# Substitutions in a minibinder against NusB

The target was the transcription antitermination protein NusB from a Gammaproteobacteria bacterium.

Target sequence: MNKPSSSVAQSSPRHRRQSRRVLLQAIYQWDMAGSTEKDMVQFFTDEGSLDKADKRYFHDCLHGVMRGVKDLDRAFEPYLDRTLSELNPVERSCLRAGCYELIEREDVPFKVIINEWVDLAKLFGAQDSYRYINAVLDAVARTAREREE

Starting binder: ERERERERQEFFRELAFNLIKFFLKKVRKKSTPEEIEKEKKSLQRRLEEIAKEGLDDDFKSAVEYVEELIEKLKKEREEKQ

The predicted pose of the binder on its target:
């Protein structure tokens, strides 16, 4: 007997951690090479990179960053000690994605968001980039998550 | 540490191959030789930037091989016009 289709997305800390890792690659690639949103989403779907990820979470975040990048940059830019273009591409990608989550993903505690993006910056960013990412995202969170303590 | 560096190299290696795969899917049967050449030069620039992350010689050789395959594809498209 056929079962009805389900739209429930996979959602666990491990799946979302993989989503963020792939998201960092996607935003980096988009920042460096440009592309349409459709081509980016289809590409990462077809490659199987999302097989162990929360696909809906990835798609939501990628869509939000690509469509809202100017508003995201405005949200964190006041806290930078250099220009947007002077940021290392990994740093810029982490800030864009982390800022999106802080503003738009109220279902995720802000400390989790910051820790996850700081961890990625530790792995893939320049030396000490993670301290910079932590400071900037913490500042964004004070405004975006003011009511969450 | 060594484990962190290995993971970092894997990340950028994946990113480089993803750029190559994205290029191959983007330059499909409808692309002109001029469009392919423009996209190839952009890809080469991006791969050089990623290579600065200290990727090993085995990876660099694999990337060069894929770039040679891209040149073969472009040449075949020109000959089958």
């Amino acid at each position: 007997m056929n079962k009805p289709s389900s739209s429930v997305a996979q959602s666990s800390p491990r799946h979302r951690r993989q989503s963020r890792r792939v998201l960092l690659q996607a935003i980096y690639q988009w920042d460096m090479a440009g592309s349409t949103e459709k081509d980016m989403v289809q590409f990462f779907t077809d490659e199987g990179s999302l097989d162990k990820a929360d696909k809906r979470y990835f798609h939501d975040c990628l869509h939000g960053v690509m469509r809202g990048v100017k508003d995201l940059d405005r949200a964190f830019e006041p806290y930078l000690d250099r220009t947007l273009s002077e940021l290392n591409p990994v740093e810029r990608s982490c800030l864009r994605a982390g800022c999106y989550e802080l503003i738009e993903r109220e279902d995720v505690p802000f400390k989790v968001i910051i820790n996850e993006w700081v961890d990625l910056a530790k792995l893939f960013g320049a030396q000490d980039s993670y301290r910079y990412i932590n400071a900037v995202l913490d500042a964004v969170a004070r405004t975006a998550r003011e009511r969450e303590e | 540490e060594r484990e962190r560096e290995r993971e970092r190299q894997e990340f950028f290696r994946e990113l480089a191959f993803n750029l190559i795969k994205f290029f191959l899917k983007k330059v499909r049967k409808k692309s002109t030789p001029e469009e392919i050449e423009k996209e190839k030069k952009s890809l080469q620039r991006r791969l050089e930037e990623i290579a600065k992350e200290g990727l090993d010689d085995d990876f660099k050789s694999a990337v060069e091989y894929v770039e040679e395959l891209i040149e073969k594809l472009k040449k075949e498209r020109e000959e089958k016009q």

Every structure and outcome described here was computed, and none was measured.

## E7Q, F12M and F22Q

The mutant combining E7Q, F12M and F22Q was a far poorer predicted binder than the starting design, which remained the current lead. In the binder's first helix, E7 had rested against NusB's F124, F12 against its Y28 and V90, and F22 against its S35, D39, M40 and F43. The mutant could not be placed reliably, so the cause stayed open.

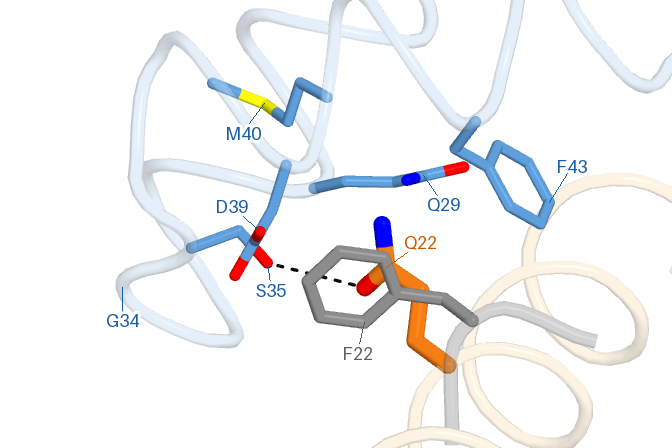
F22Q near target Q29, S35, D39, M40 and F43, with the old side chain gray, the new one orange and target residues blue. Only one of the repeated predictions is pictured each time, with dashes for its possible hydrogen bonds; some don't hold up in repeat predictions, and the text doesn't count them.

## F23N

F23N was predicted to be neutral and was not kept. Neither the ring nor the smaller amide made lasting contact with NusB from this first-helix position, which may explain the tolerance.

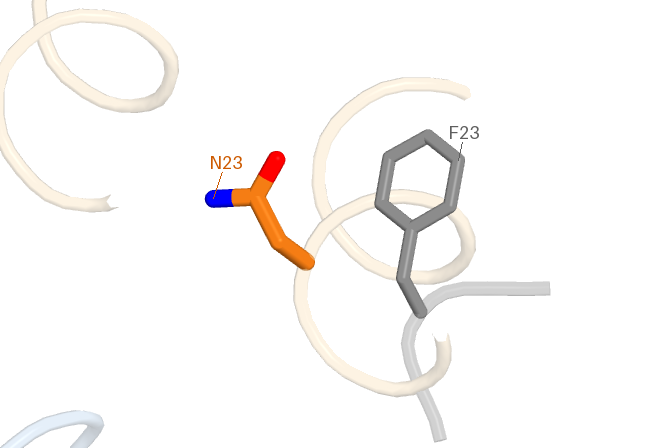
F23N, with no target residue close enough to draw.

## E14D

With E14D, predicted affinity decreased. The binder's glutamate had formed a salt bridge with target R21 and a hydrogen bond with target Q25, whereas aspartate only grazed Q25. Binder F11 also lost contact with R21. Aspartate keeps the charge but is one carbon shorter, so reach probably mattered here.

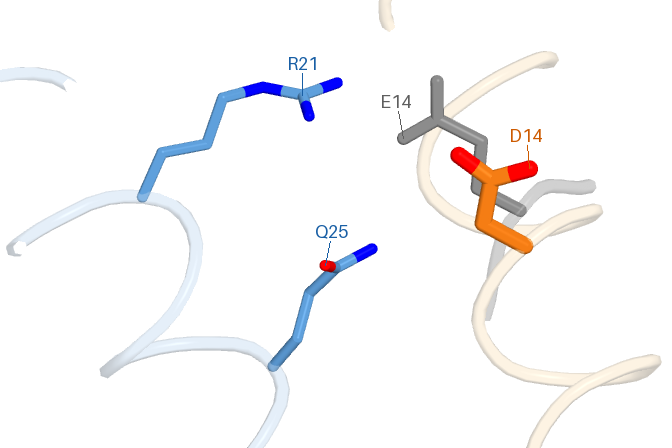
E14D beside target R21 and Q25.

## R8I, F12Y and N18A

Together, R8I, F12Y and N18A made computed binding go down. Binder R8 had hydrogen-bonded to the backbone of target F124, while isoleucine leaned on target L123. The tyrosine at binder position 12 bonded to that backbone instead, giving up phenylalanine's packing with target Y28 and V90. A18 still touched target F43, but binder K21 lost its salt bridge to target E47. New polar contacts from binder R4 and K25 apparently did not compensate.

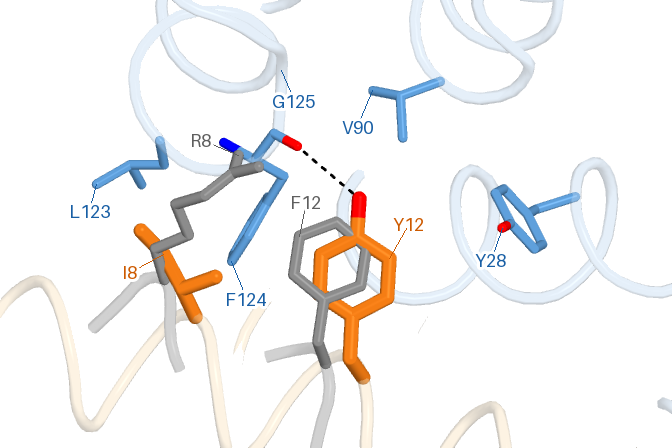
F12Y and R8I with target Y28, V90, L123, F124 and G125.

## R4M, F11M and K25E

R4M, F11M and K25E were predicted to be strongly deleterious as a set, and no dependable complex emerged. Binder F11 had nestled among target R21, L24, Q25 and F124, a site that flexible methionine may fill less well. K25E put a negative charge where lysine had paired with target D46, and R4M changed a residue lying against target L123. Any of these could have contributed.

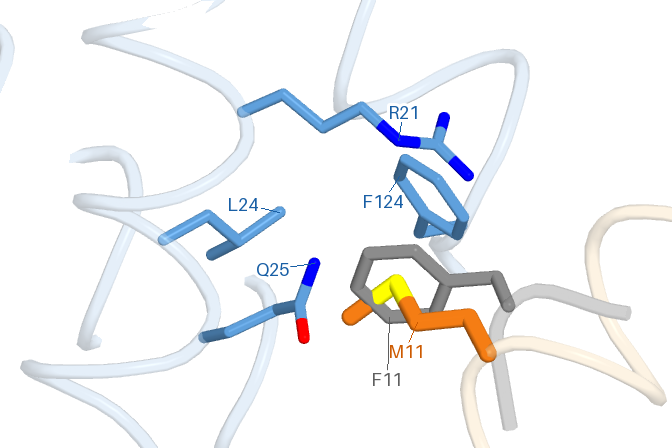
F11M among target R21, L24, Q25 and F124.

## L15F, L19V and E48R

The L15F, L19V and E48R mutant was predicted to bind much more weakly. Binder L15 had lain against target Q25 and Y28, and L19 against target Q29, while E48 in the second helix had no steady partner. Enlarging one leucine and shortening the other may have spoiled the fit, but the modelled placement was too uncertain to tell.

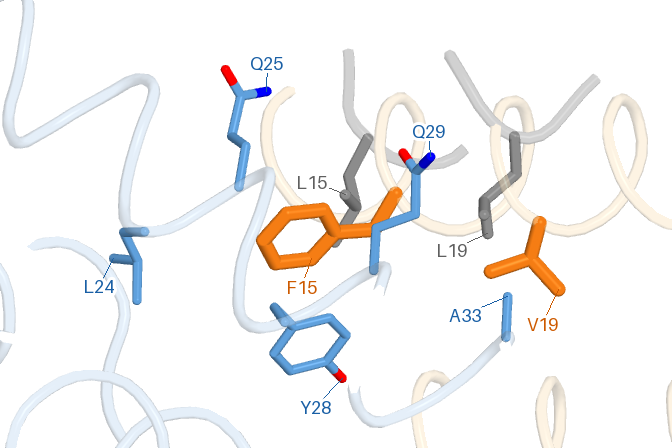
L15F and L19V facing target L24, Q25, Y28, Q29 and A33.

## F11V, F12Y and L15K

Predicted affinity decreased sharply with F11V, F12Y and L15K. Valine removed the ring that had met target L24 and F124, tyrosine added a hydroxyl near target V90, and lysine brought a charge to where leucine had met target Y28. A weakened hydrophobic face was a plausible cause, though there was no trustworthy structure to check.

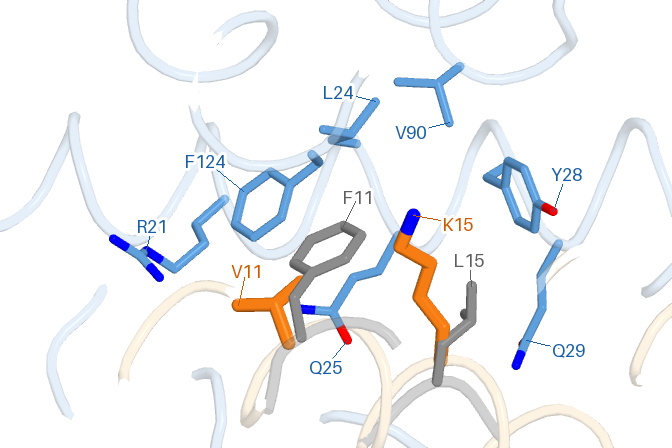
F11V and L15K near target R21, L24, Q25, Y28 and F124.

## L15W, L19T and R46L

L15W, L19T and R46L gave a poorer predicted binder. The first two put a bulky indole and a small polar side chain in place of leucines facing target Q25, Y28 and Q29. In the second helix, R46 had hydrogen-bonded to the backbone of target M32, which a leucine side chain cannot do. How this mutant sat on NusB was unresolved.

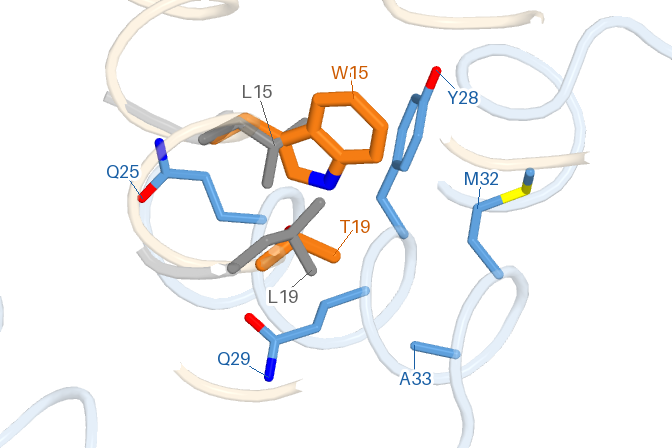
L15W and L19T with target Q25, Y28, Q29, M32 and A33.

## L55Q

L55Q increased predicted affinity, and this mutant replaced the starting design as the current lead. Neither side chain at this loop position held a contact with NusB. Nearby, however, binder I50 now packed against target Y28 and binder E53 hydrogen-bonded to it. Binder R8 also gained packing with target F124, while F11 lost its contact with target R21. The benefit therefore seemed indirect, perhaps because a polar residue let the loop settle differently.

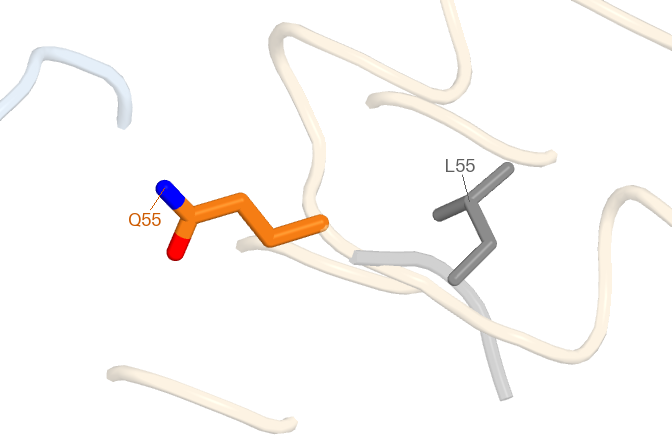
L55Q, with the old binder laid onto the new pose and no target residue near enough to draw.

## E7A, F12K and E53V

Adding E7A, F12K and E53V to the new lead sent computed binding far down and left the docking uncertain. Binder E7 had touched target L123 and F124. F12K placed a charge beside target Y28 and V90, and E53V removed a glutamate that had hydrogen-bonded to Y28 and the backbone of V90. That patch may have needed both nonpolar cover and polar partners.

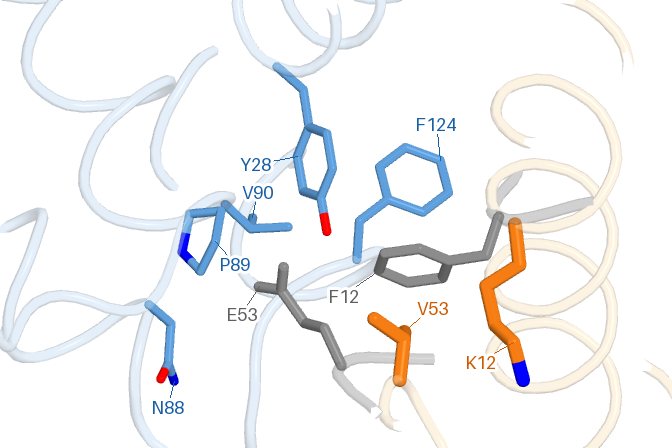
E53V and F12K laid onto the earlier design's pose, near target Y28, N88, P89, V90 and F124.

## F17L, F22L and S42T

The mutant with F17L, F22L and S42T was predicted to bind more tightly and became the current lead. Binder positions 17 and 42 had no persistent target contact before or after. F22 had packed against target Q29, D39, M40 and F43, whereas leucine only brushed Q29, A33 and S35.

Elsewhere, binder E7 gained a salt bridge to target R21, and binder R4 and R8 engaged target L123, although some packing was lost, including that of binder F12 with target Y28. The helix may have seated itself more favorably, but no single substitution could be credited.

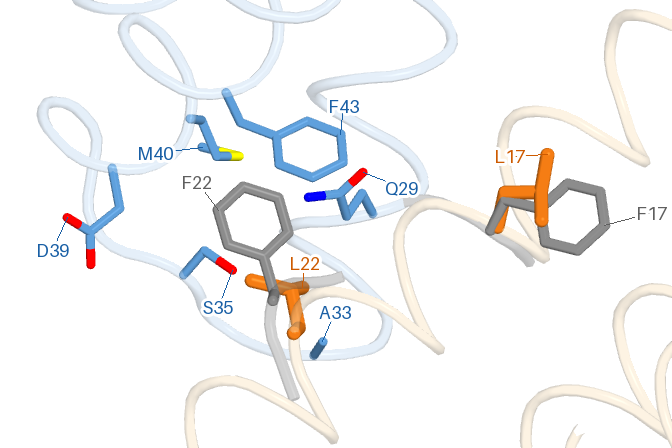
F22L and F17L with target Q29, A33, S35, D39, M40 and F43.

## E14D, I50A and E53D

E14D, I50A and E53D produced a much poorer predicted binder. D14 again lacked the salt bridge to target R21, and A50 scarcely reached target Y28 and M32, where isoleucine had packed. D53 kept the hydrogen bond to Y28 but lost the one to the backbone of target V90. Each side chain had been shortened, suggesting that similar chemistry could not make up for lost length.

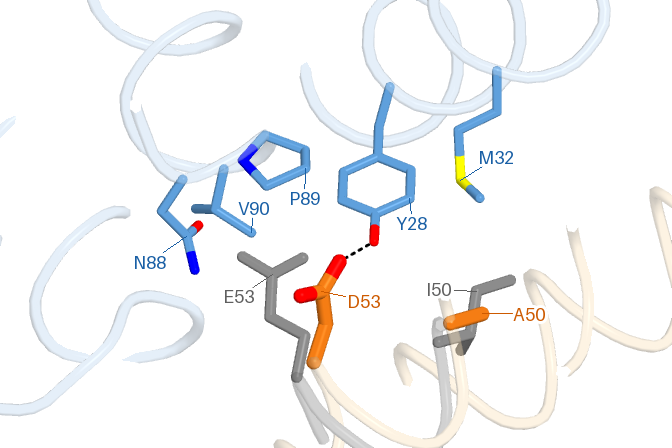
E53D and I50A beside target Y28, M32, N88, P89 and V90.

## R8A, G54A and S61K

R8A, G54A and S61K left predicted affinity about unchanged and were not carried forward. A8 lost arginine's hydrogen bond to the backbone of target L123, while binder R4 gained one to the backbone of target K122, possibly offsetting it. Binder positions 54, in the loop, and 61, in the third helix, stayed out of steady contact.

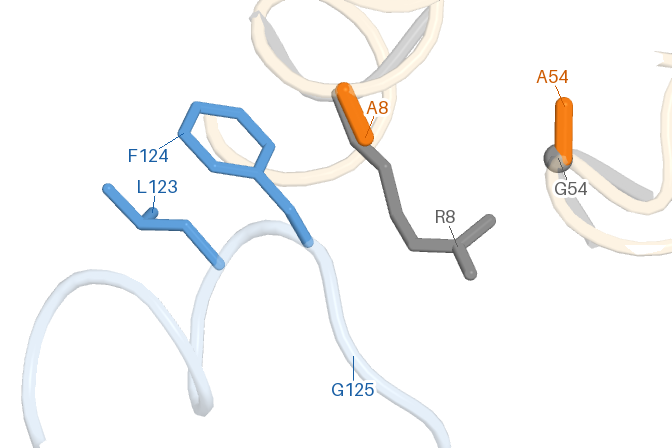
R8A and G54A with target L123, F124 and G125.

## L19V, R46L and E53I

Computed binding went down steeply with L19V, R46L and E53I. Binder position 19 was only a marginal contact either way. L46 still packed against target M32 and A33, and I53 against target Y28 and P89, but the hydrogen bonds from both positions vanished. Binder E7 also lost its salt bridge to target R21. The remaining packing seemed insufficient to replace these polar contacts in this combination.

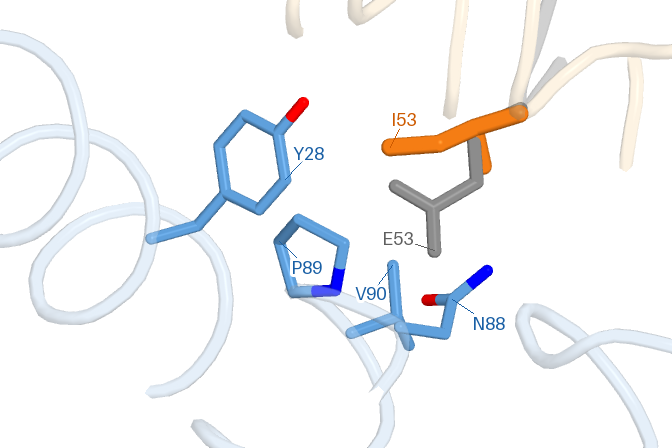
E53I near target Y28, N88, P89 and V90.

## E7D, F12Q and E14F

The set of E7D, F12Q and E14F was predicted to be highly deleterious. Both binder glutamates had paired with target R21, and now one was shorter and the other uncharged. Glutamine also replaced the ring lying against target V90 and F124. These were plausible costs, but no credible bound arrangement was found to confirm them.

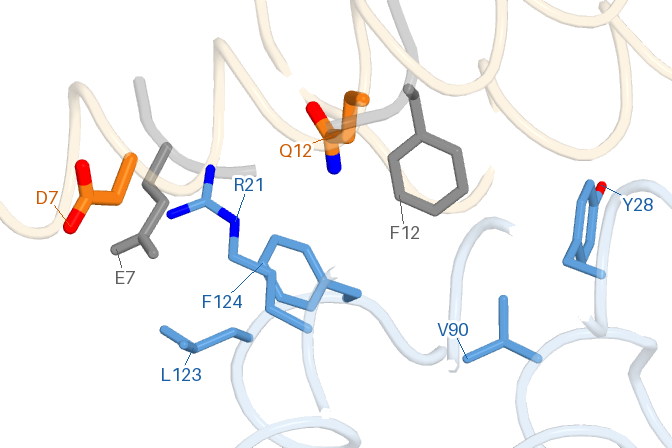
E7D and F12Q with target R21, Y28, V90, L123 and F124.

## L15F

With L15F alone, the binder was predicted to bind far more weakly than the current lead. Leucine had fitted against target Q25 and Y28, whereas the mutant had no well-defined position on NusB. The larger, stiffer ring may have been hard to accommodate with the rest of the binder unchanged.

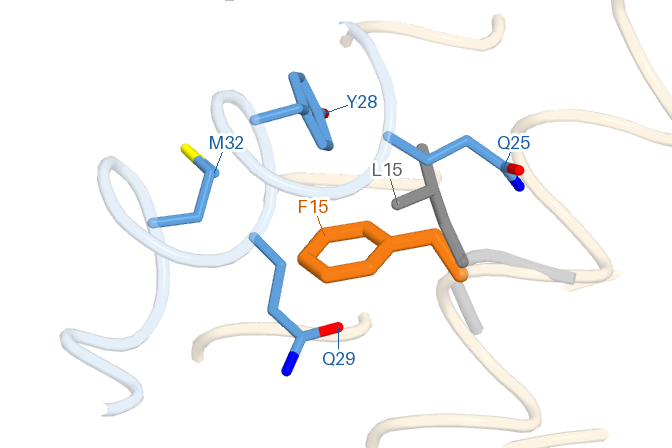
L15F facing target Q25, Y28, Q29 and M32.

## R8A, L15F and R46M

R8A, L15F and R46M together made a better predicted binder, which became the current lead. The binder shifted on NusB, and F15 now lay against target L24 as well as Q25 and Y28. M46 gave up arginine's hydrogen bond to target M32 but spread across Y28, Q29, M32 and A33, with its own backbone bonding to Y28. A8 touched target L123. Binder N18 gained contacts with target Q25 and F44, while binder E7 lost its salt bridge to target R21.

Since L15F alone had been strongly unfavorable, the small alanine, the flexible methionine or both probably allowed an orientation with room for the ring.

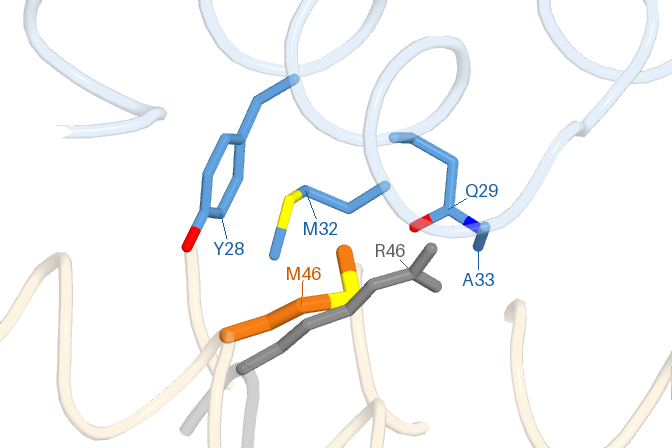
R46M with target Y28, Q29, M32 and A33, the old binder laid onto the new pose.

## The resulting design

The best design carried R8A, L15F, F17L, F22L, S42T, R46M and L55Q. It was a far better predicted binder than the start, with a confidently modelled interface.

Final binder: EREREREAQEFFREFALNLIKLFLKKVRKKSTPEEIEKEKKTLQRMLEEIAKEGQDDDFKSAVEYVEELIEKLKKEREEKQ

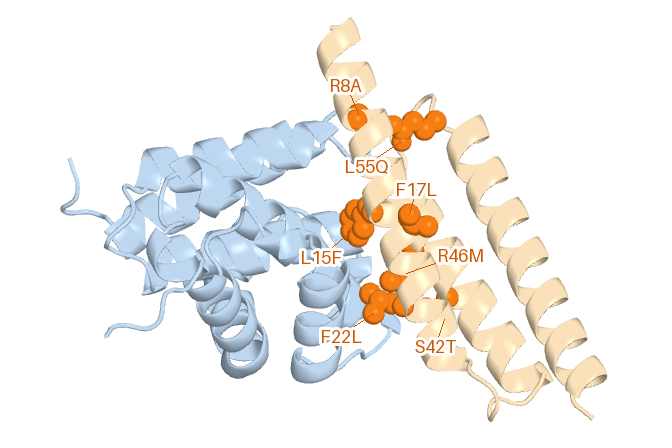
The whole final complex, with the target pale blue, the binder pale orange and side chains that differ from the start as orange spheres.

## What NusB wants from a binder

The predictions favored a hydrophobic center, with binder F11 against target L24, L120, L123 and F124, and binder F15, L19, M46 and I50 around target Y28. Position 15 depended on context: phenylalanine was favored only alongside A8 and M46, and leucine otherwise.

Around this center, they favored polar side chains long enough to reach their partners, most clearly glutamate at binder position 14 for target R21 and Q25. Binder N18 and K21 added bonds to target Q25 and E47, respectively, and both covered target F43. The binder's loop preferred glutamine to leucine at position 55.

The predictions argued against shortening E14 or introducing F15 alone. Mutants that replaced binder F11, F12, I50 or E53 also fared poorly, though always with other substitutions present, and F12 and E53 were no longer among the final contacts.